# Minibinder substitutions against YlxQ

The target was the putative ribosomal protein YlxQ from Bacillota.

Target sequence: MTPNKILSLLGMAQKAGKISGGAFQVEQSVKSKKARLVIISEDMSERSAKQYKDMCSYHKVPLVKYGDMESLGHAIGKEYRAAVAVNDAGFAESLLKLINASDNGGSRING

Starting binder sequence: SLVKYFKNYMRKELREAKKLKGKVSVEDLMKLYDEYMNMYDILKELGEDLKELKEVKKEIEEFIKEAKSQ

Folding the sequences together gives this model.
Amino acid sequence: MTPNKILSLLGMAQKAGKISGGAFQVEQSVKSKKARLVIISEDMSERSAKQYKDMCSYHKVPLVKYGDMESLGHAIGKEYRAAVAVNDAGFAESLLKLINASDNGGSRING
Amino acid sequence: SLVKYFKNYMRKELREAKKLKGKVSVEDLMKLYDEYMNMYDILKELGEDLKELKEVKKEIEEFIKEAKSQ
């Protein structure tokens, strides 16, 4: 099971209205400069993951792989989500800190 | 800040629970307390200043005491 802390904090960010979930919403968040962190599921295809990597690198938004589609979706009160954008710097920084400290469940792809 | 977002969220939840005084079960209040403690521990691990959260903790604990005695 994925660490409870990362998914719990993601859930709090959702309750605070700071999450965009899904491919279209994440793309819009990144391009409109709202996104401060993008999380993509580890079970995402390599082709899709490269698209997110290229987009996030261009717009200078940190990108991490973490969890899977089911766990990411559940954390924000949905069934399945392959990608979420964190639209708040404080939540983004704290999530990155937790993910980087875990070493087991996620990795930063850019930045 | 994360602490301010969490404090405001918990105060809102506690305010809503107090509006239902007498109709809110002890079990529901214990769930609220569990949610608080889970996030409190996360924020502590992140090194946040938790001073503002200690008052919220006391408020929840007092409400639970009142609910158990009624």

All structures and outcomes here are predictions from computation, and none was checked by experiment.

## E35→Q and L46→F

The first candidate changed two residues in the binder's second helix. E35 had formed a salt bridge with target K15, while L46 had packed against target S94, K97 and L98 and hydrogen-bonded to K97 through its backbone. The candidate ranked lower than its parent, the starting design, and could not be placed reliably on the target. The lost charge or the bulkier ring could have been responsible.

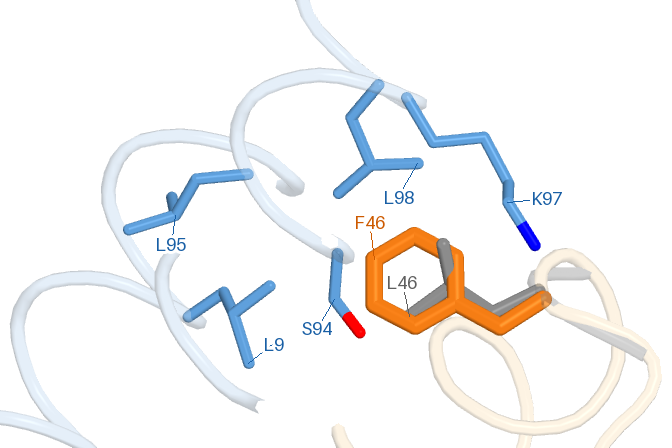
L46→F near target S94, K97 and L98, with the old side chain in gray, the new one in orange and target residues in blue. Here and below, any dashes link polar atoms that lie close in one sampled model; the text goes by what most predictions agree on, which may be fewer bonds.

## N38→E

Binder N38, also in the second helix, had made a hydrogen bond to target S8. Glutamate in its place was expected to reduce affinity. No dependable binding mode emerged. Glutamate is longer, charged and unable to donate a side-chain hydrogen bond, so it may have suited the serine less well.

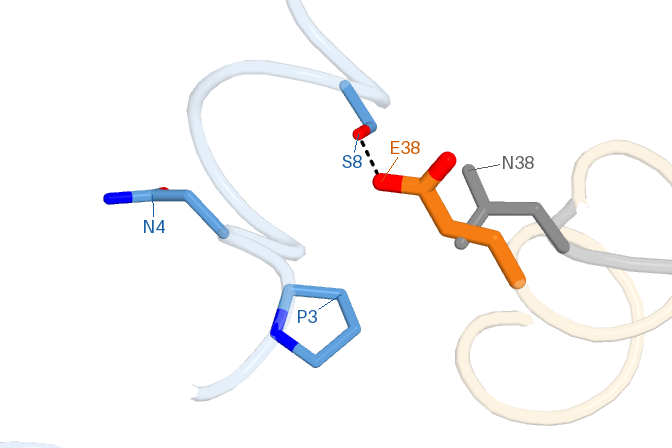
N38→E with target P3, N4 and S8.

## E35→Q and I42→G

This candidate neutralized binder E35, the partner of target K15, and removed the side chain of I42, which had rested on target K5. It was predicted to bind more weakly, and its position on the target was uncertain. Glycine offers little packing surface and tends to destabilize helices, but its effect could not be separated from that of the missing charge.

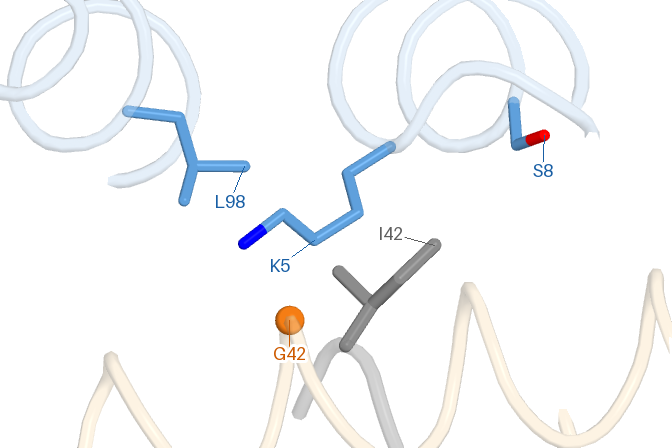
I42→G with target K5, S8 and L98.

## I42→L, E45→V and E48→K

Binder I42 and E45 had both packed on target K5, with E45 adding a salt bridge. E48, in the following loop, had only grazed target S94. Together the substitutions were predicted to impair binding, and the complex was left poorly defined. Valine cannot pair with the charge of a lysine, which offered one possible explanation.

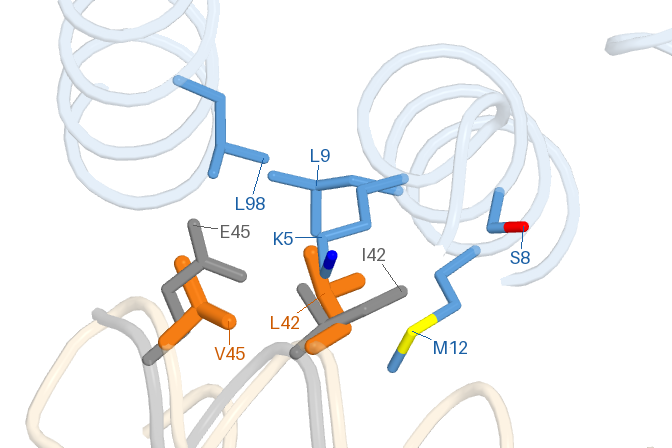
I42→L and E45→V with target K5, S8, L9 and L98.

## L2→W, Y9→Q and L46→Y

In the binder's first helix, L2 had touched target L9, G90 and F91, and Y9 had lain against target K15. They were replaced along with L46, the contact for target S94, K97 and L98. The candidate ranked lower, with no trustworthy arrangement of the two chains. Large rings may have fitted poorly at the leucine sites, and glutamine gave up tyrosine's broad packing face.

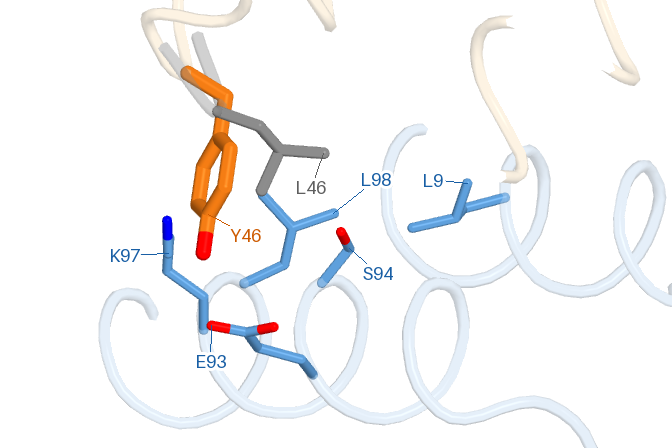
L46→Y with target S94, K97 and L98.

## E45→R

This substitution reversed the charge of binder E45, which had packed on target K5 and formed a salt bridge with it. Weaker binding was predicted. The new contacts could not be established, but putting a positive side chain beside the lysine probably turned attraction into repulsion.

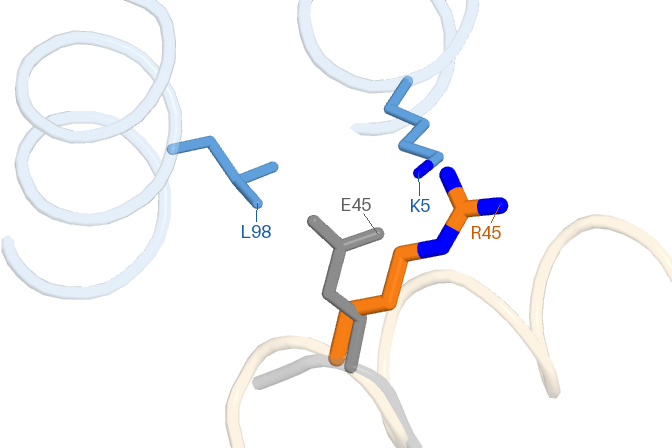
E45→R with target K5 and L98.

## L2→Y, L46→F and E48→L

Aromatic residues replaced binder L2, which had met target L9, G90 and F91, and binder L46, which had met target S94, K97 and L98. Leucine replaced E48, at the fringe of target S94. The combination was expected to reduce affinity and gave no convincing complex. Excess bulk was again plausible, although no substitution was isolated.

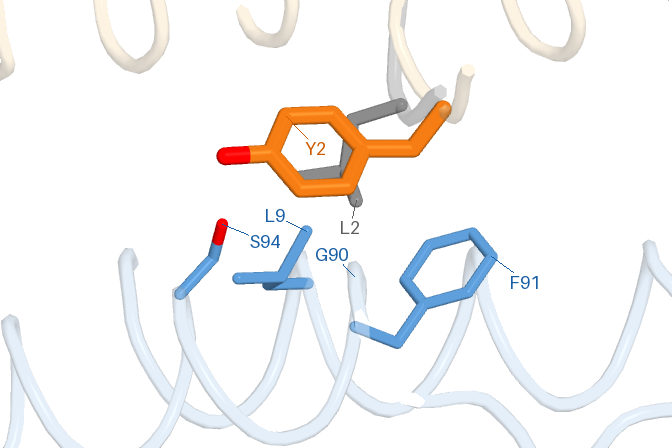
L2→Y with target L9, G90, F91 and S94.

## L20→N and Y33→K

Neither binder L20, in a loop, nor Y33, in the second helix, had kept a steady contact with the target. With both replaced, the candidate was predicted to bind much more tightly, and it became the parent.

The new residues also stayed clear of the target, although binder L2 gained packing against target M12. The contacts did not explain so large a gain. The more polar side chains may have altered how the binder's own helices settled, and either substitution could have contributed.

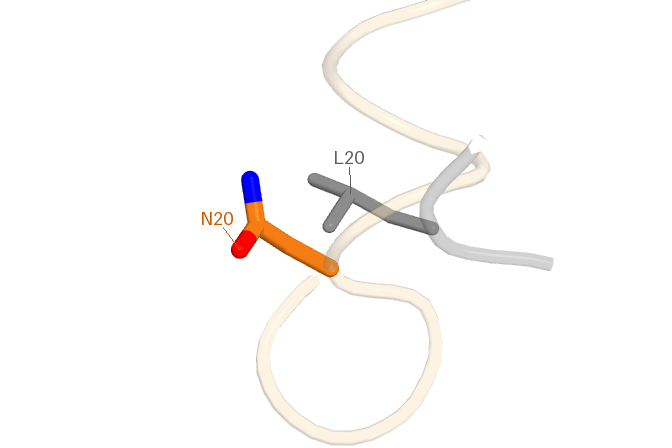
L20→N, with no target residue close enough to be drawn.

## Y5→M, N38→H and E45→Y

Binder Y5, in the first helix, had packed on target A16, K18 and F91. N38 had supplied the hydrogen bond to target S8, and E45 the salt bridge to target K5. Changing all three was predicted to impair binding.

Binder M5 kept only target F91, while H38 preserved the bond to S8. Y45 packed on target K5 and L98 without a salt bridge, and binder L46 lost its backbone bond to target K97. The added packing on L98 apparently did not make up for these losses.

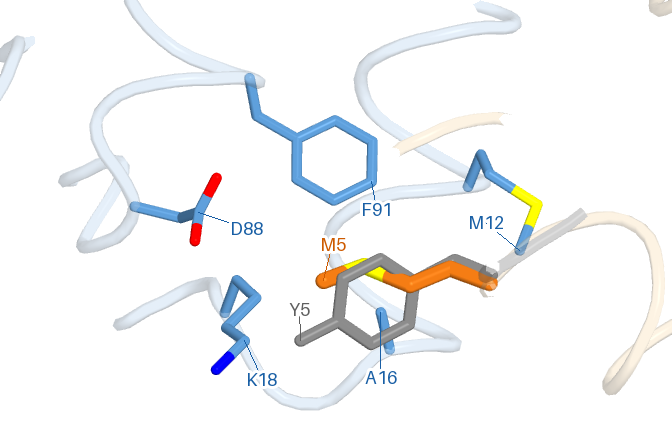
Y5→M with target A16, K18, D88 and F91.

## Y5→F

This candidate removed just the hydroxyl from binder Y5, the residue lying against target A16, K18 and F91. The substitution was expected to enhance affinity and was carried forward. Binder F5 kept target A16 and picked up M12 in place of K18 and F91. The tyrosine hydroxyl thus seemed dispensable, and without it the ring may have settled more comfortably against the nonpolar M12 and A16.

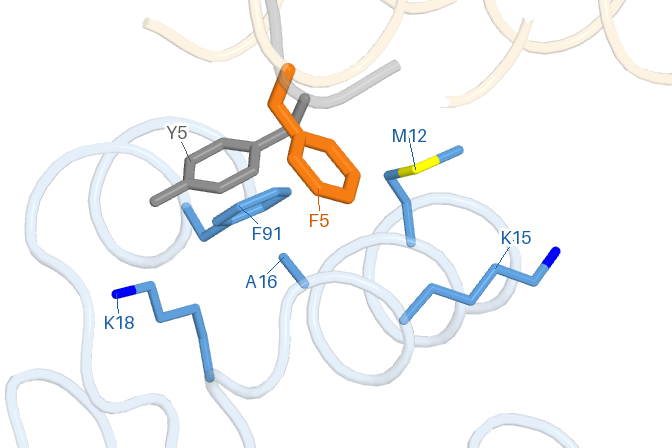
Y5→F with target M12, A16, K18 and F91.

## L2→I, I42→D and L46→E

In the new parent, binder L2 packed on target G90 and F91, I42 on target K5, and L46 on target S94, K97 and L98. The candidate replacing them ranked far lower and had no reliable placement. Although both new acids were at sites near target lysines, the result suggested that opposite charge was no substitute for hydrophobic packing there. The isoleucine may also have contributed.

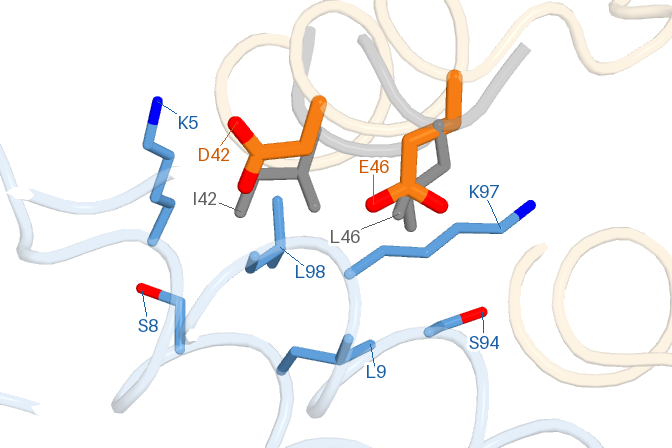
L46→E and I42→D with target K5, S94, K97 and L98.

## L2→M, N38→K and E45→K

Binder L2 had contacted target G90 and F91. N38 had packed on target P3 and bonded to S8, and E45 had paired with target K5. A reduction in affinity was expected from these substitutions.

Binder M2 touched target F91 and S94, and K38 made no lasting contact. K45 still packed on target K5 but brought like charges together. That repulsion and the lost bond to S8 were the likeliest causes.

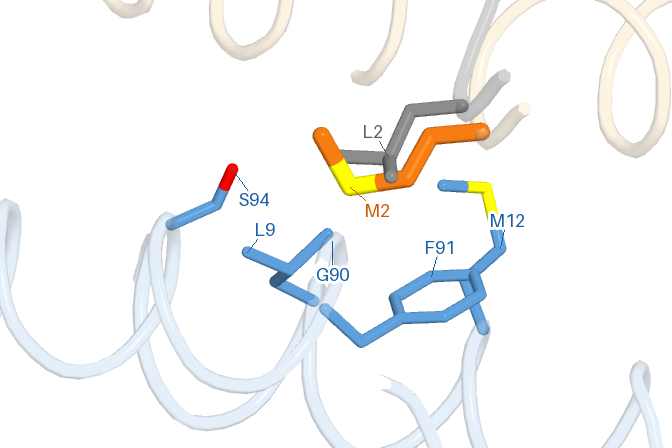
L2→M with target G90, F91 and S94.

## L2→P, F5→Q and L43→F

Binder L2 had sat on target G90 and F91, and F5 on target M12 and A16. L43, in the second helix, had made no consistent target contact. This candidate was predicted to bind more tightly and took over as the parent.

Binder P2 retained both of the leucine's contacts, and proline is often tolerated at the start of a helix. Q5 packed on target A16 and F91 and hydrogen-bonded to D88, while F43 reached target L9. The new polar bond and the extra hydrophobic contact could each have helped, but they were not tried separately.

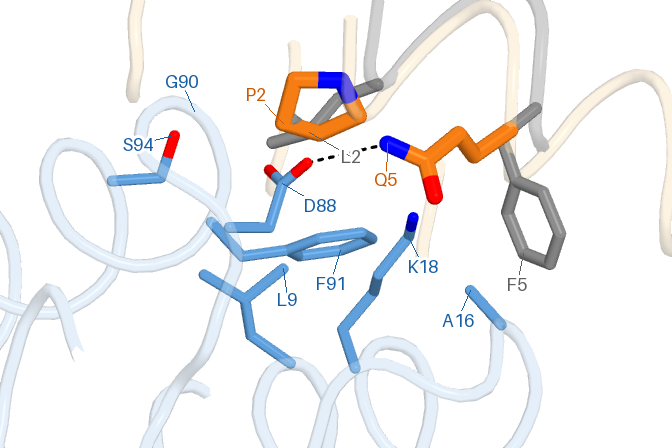
F5→Q and L2→P with target A16, D88, G90 and F91.

## M39→L

From the second helix, binder M39 had spanned target S8, L9 and M12. The leucine candidate ranked lower than the parent. L39 touched only M12, suggesting that the longer, flexible methionine followed this surface in a way that a branched side chain of similar hydrophobicity could not.

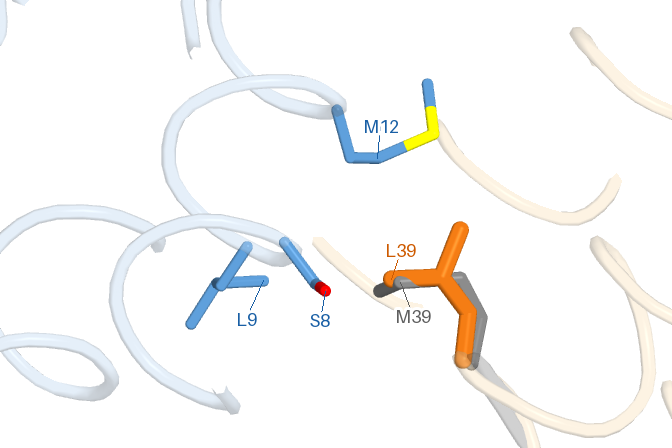
M39→L with target S8, L9 and M12.

## K12→R, M30→Q and L50→V

Binder K12 in the first helix, M30 in the second and L50 in a loop had all lacked persistent target contacts. Replacing them left predicted binding essentially unchanged, and the parent was kept. R12 brushed target K15, the other two remained uninvolved, and binder F43 lost its contact with target L9. That contact may therefore have mattered little, unless another change offset its loss.

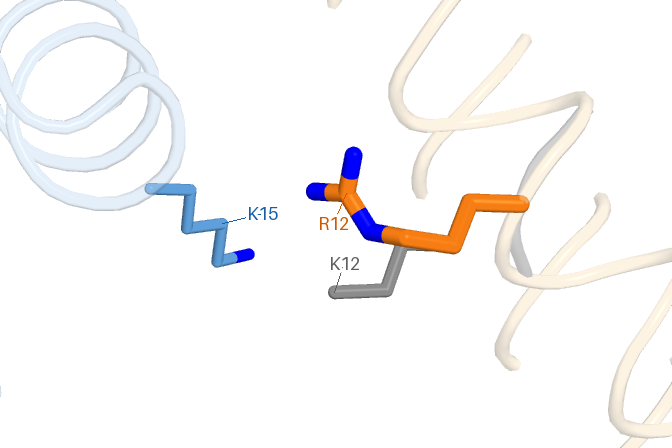
Binder K12→R with target K15.

## I42→T and L46→F

Threonine replaced binder I42, which had packed on target K5, and phenylalanine replaced L46, which had packed on target S94, K97 and L98. Much weaker binding was predicted, with no well-defined complex. Threonine keeps isoleucine's branching but has less nonpolar surface, and the ring may have been a poor match for the leucine's site.

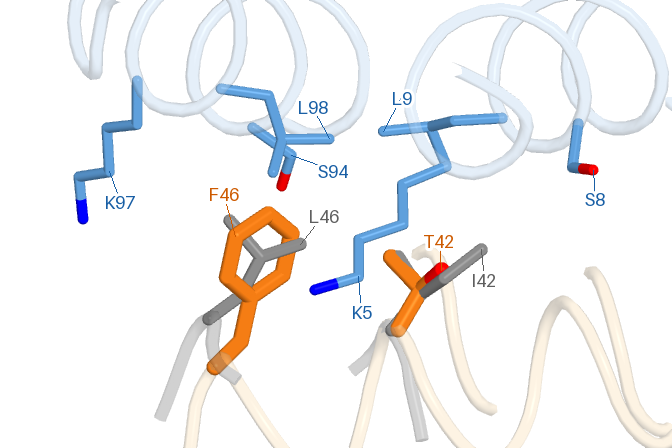
L46→F and I42→T with target K5, S94, K97 and L98.

## E35→Q, E45→R and L46→H

Binder E35 and E45 had formed salt bridges with target K15 and K5, respectively, and L46 had rested against target S94, K97 and L98. These substitutions were expected to reduce affinity sharply. The binder's placement became uncertain, plausibly because both charge pairs were removed while a polar ring displaced a hydrophobic contact.

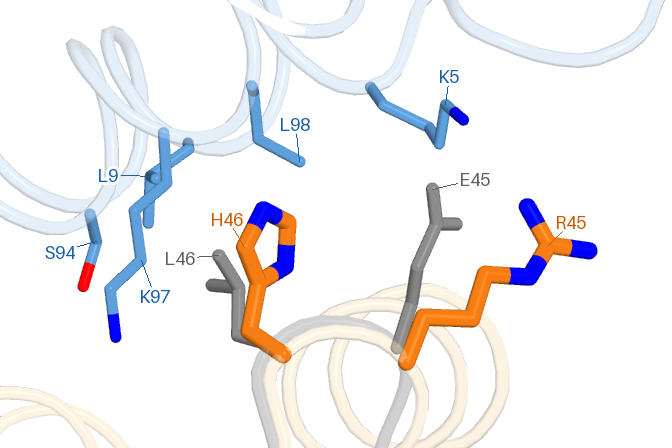
L46→H and E45→R with target K5, S94, K97 and L98.

## P2→M and I42→H

Binder P2 had covered target G90 and F91, and I42 had leaned on target K5. With methionine and histidine there, the candidate ranked far below the parent and yielded no credible binding mode. Histidine may have packed poorly along the lysine's hydrocarbon chain, but the loss of the compact proline could also have mattered.

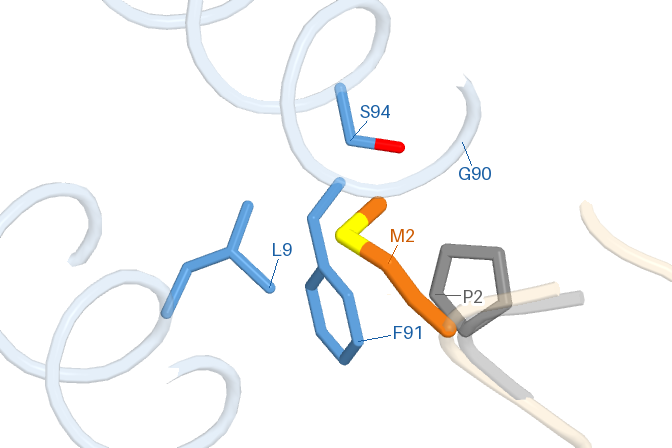
P2→M with target L9, G90, F91 and S94.

## Y9→F, M39→L and E45→K

Binder Y9 had packed on target M12 and K15, M39 on target S8, L9 and M12, and E45 had paired with target K5. The combination was predicted to impair binding severely, and its contacts could not be resolved. Both M39→L and a positive residue at position 45 had been unfavorable alone, so the decline could not be pinned on Y9→F.

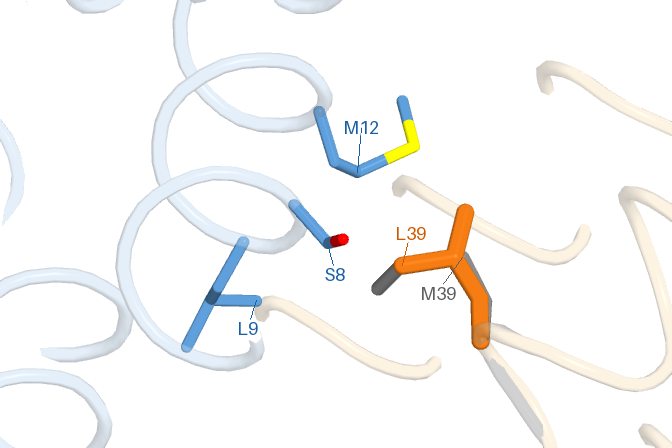
M39→L with target S8, L9 and M12.

## Final design

The best design overall was the candidate that introduced L2→P, F5→Q and L43→F. Relative to the start, it carried L2→P, Y5→Q, L20→N, Y33→K and L43→F. It ranked far higher than the starting design, and its interface was predicted with confidence.

Final binder sequence: SPVKQFKNYMRKELREAKKNKGKVSVEDLMKLKDEYMNMYDIFKELGEDLKELKEVKKEIEEFIKEAKSQ

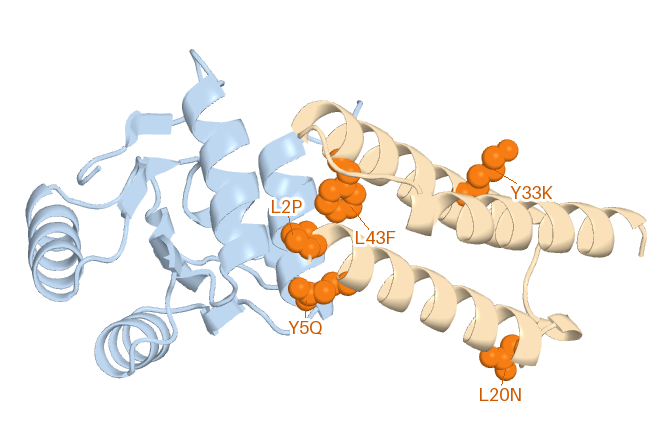
The final complex, with the target in pale blue, the binder in pale orange and side chains that differ from the start as orange spheres.

## What the predictions favored

The predictions favored hydrophobic packing on target L9 and M12, supported by acidic partners for target K5 and K15. On the binder's second helix, the clearest preferences were for a flexible methionine at 39, asparagine over glutamate at 38 beside target S8, and glutamate at 45 against target K5. Glutamate at 35 paired with target K15, isoleucine at 42 packed on K5, and leucine at 46 met target S94, K97 and L98. Every candidate altering those three ranked lower, though always with other substitutions present. F43 added a contact with target L9 of uncertain value.

On the first helix, the best design had a compact proline at 2 against target G90 and F91, and aromatic F6 and Y9 over target M12, with Y9 also reaching K15. Position 5 accepted either phenylalanine for packing or glutamine, which could also bond to target D88. Polar residues at 20 and 33, away from the interface, together brought a large predicted gain.

The changes to avoid were positive charge at binder position 45, glutamate at 38 and leucine at 39. Less directly, the predictions also argued against large rings at 2, rings or an acid at 46, and glycine or polar residues at 42.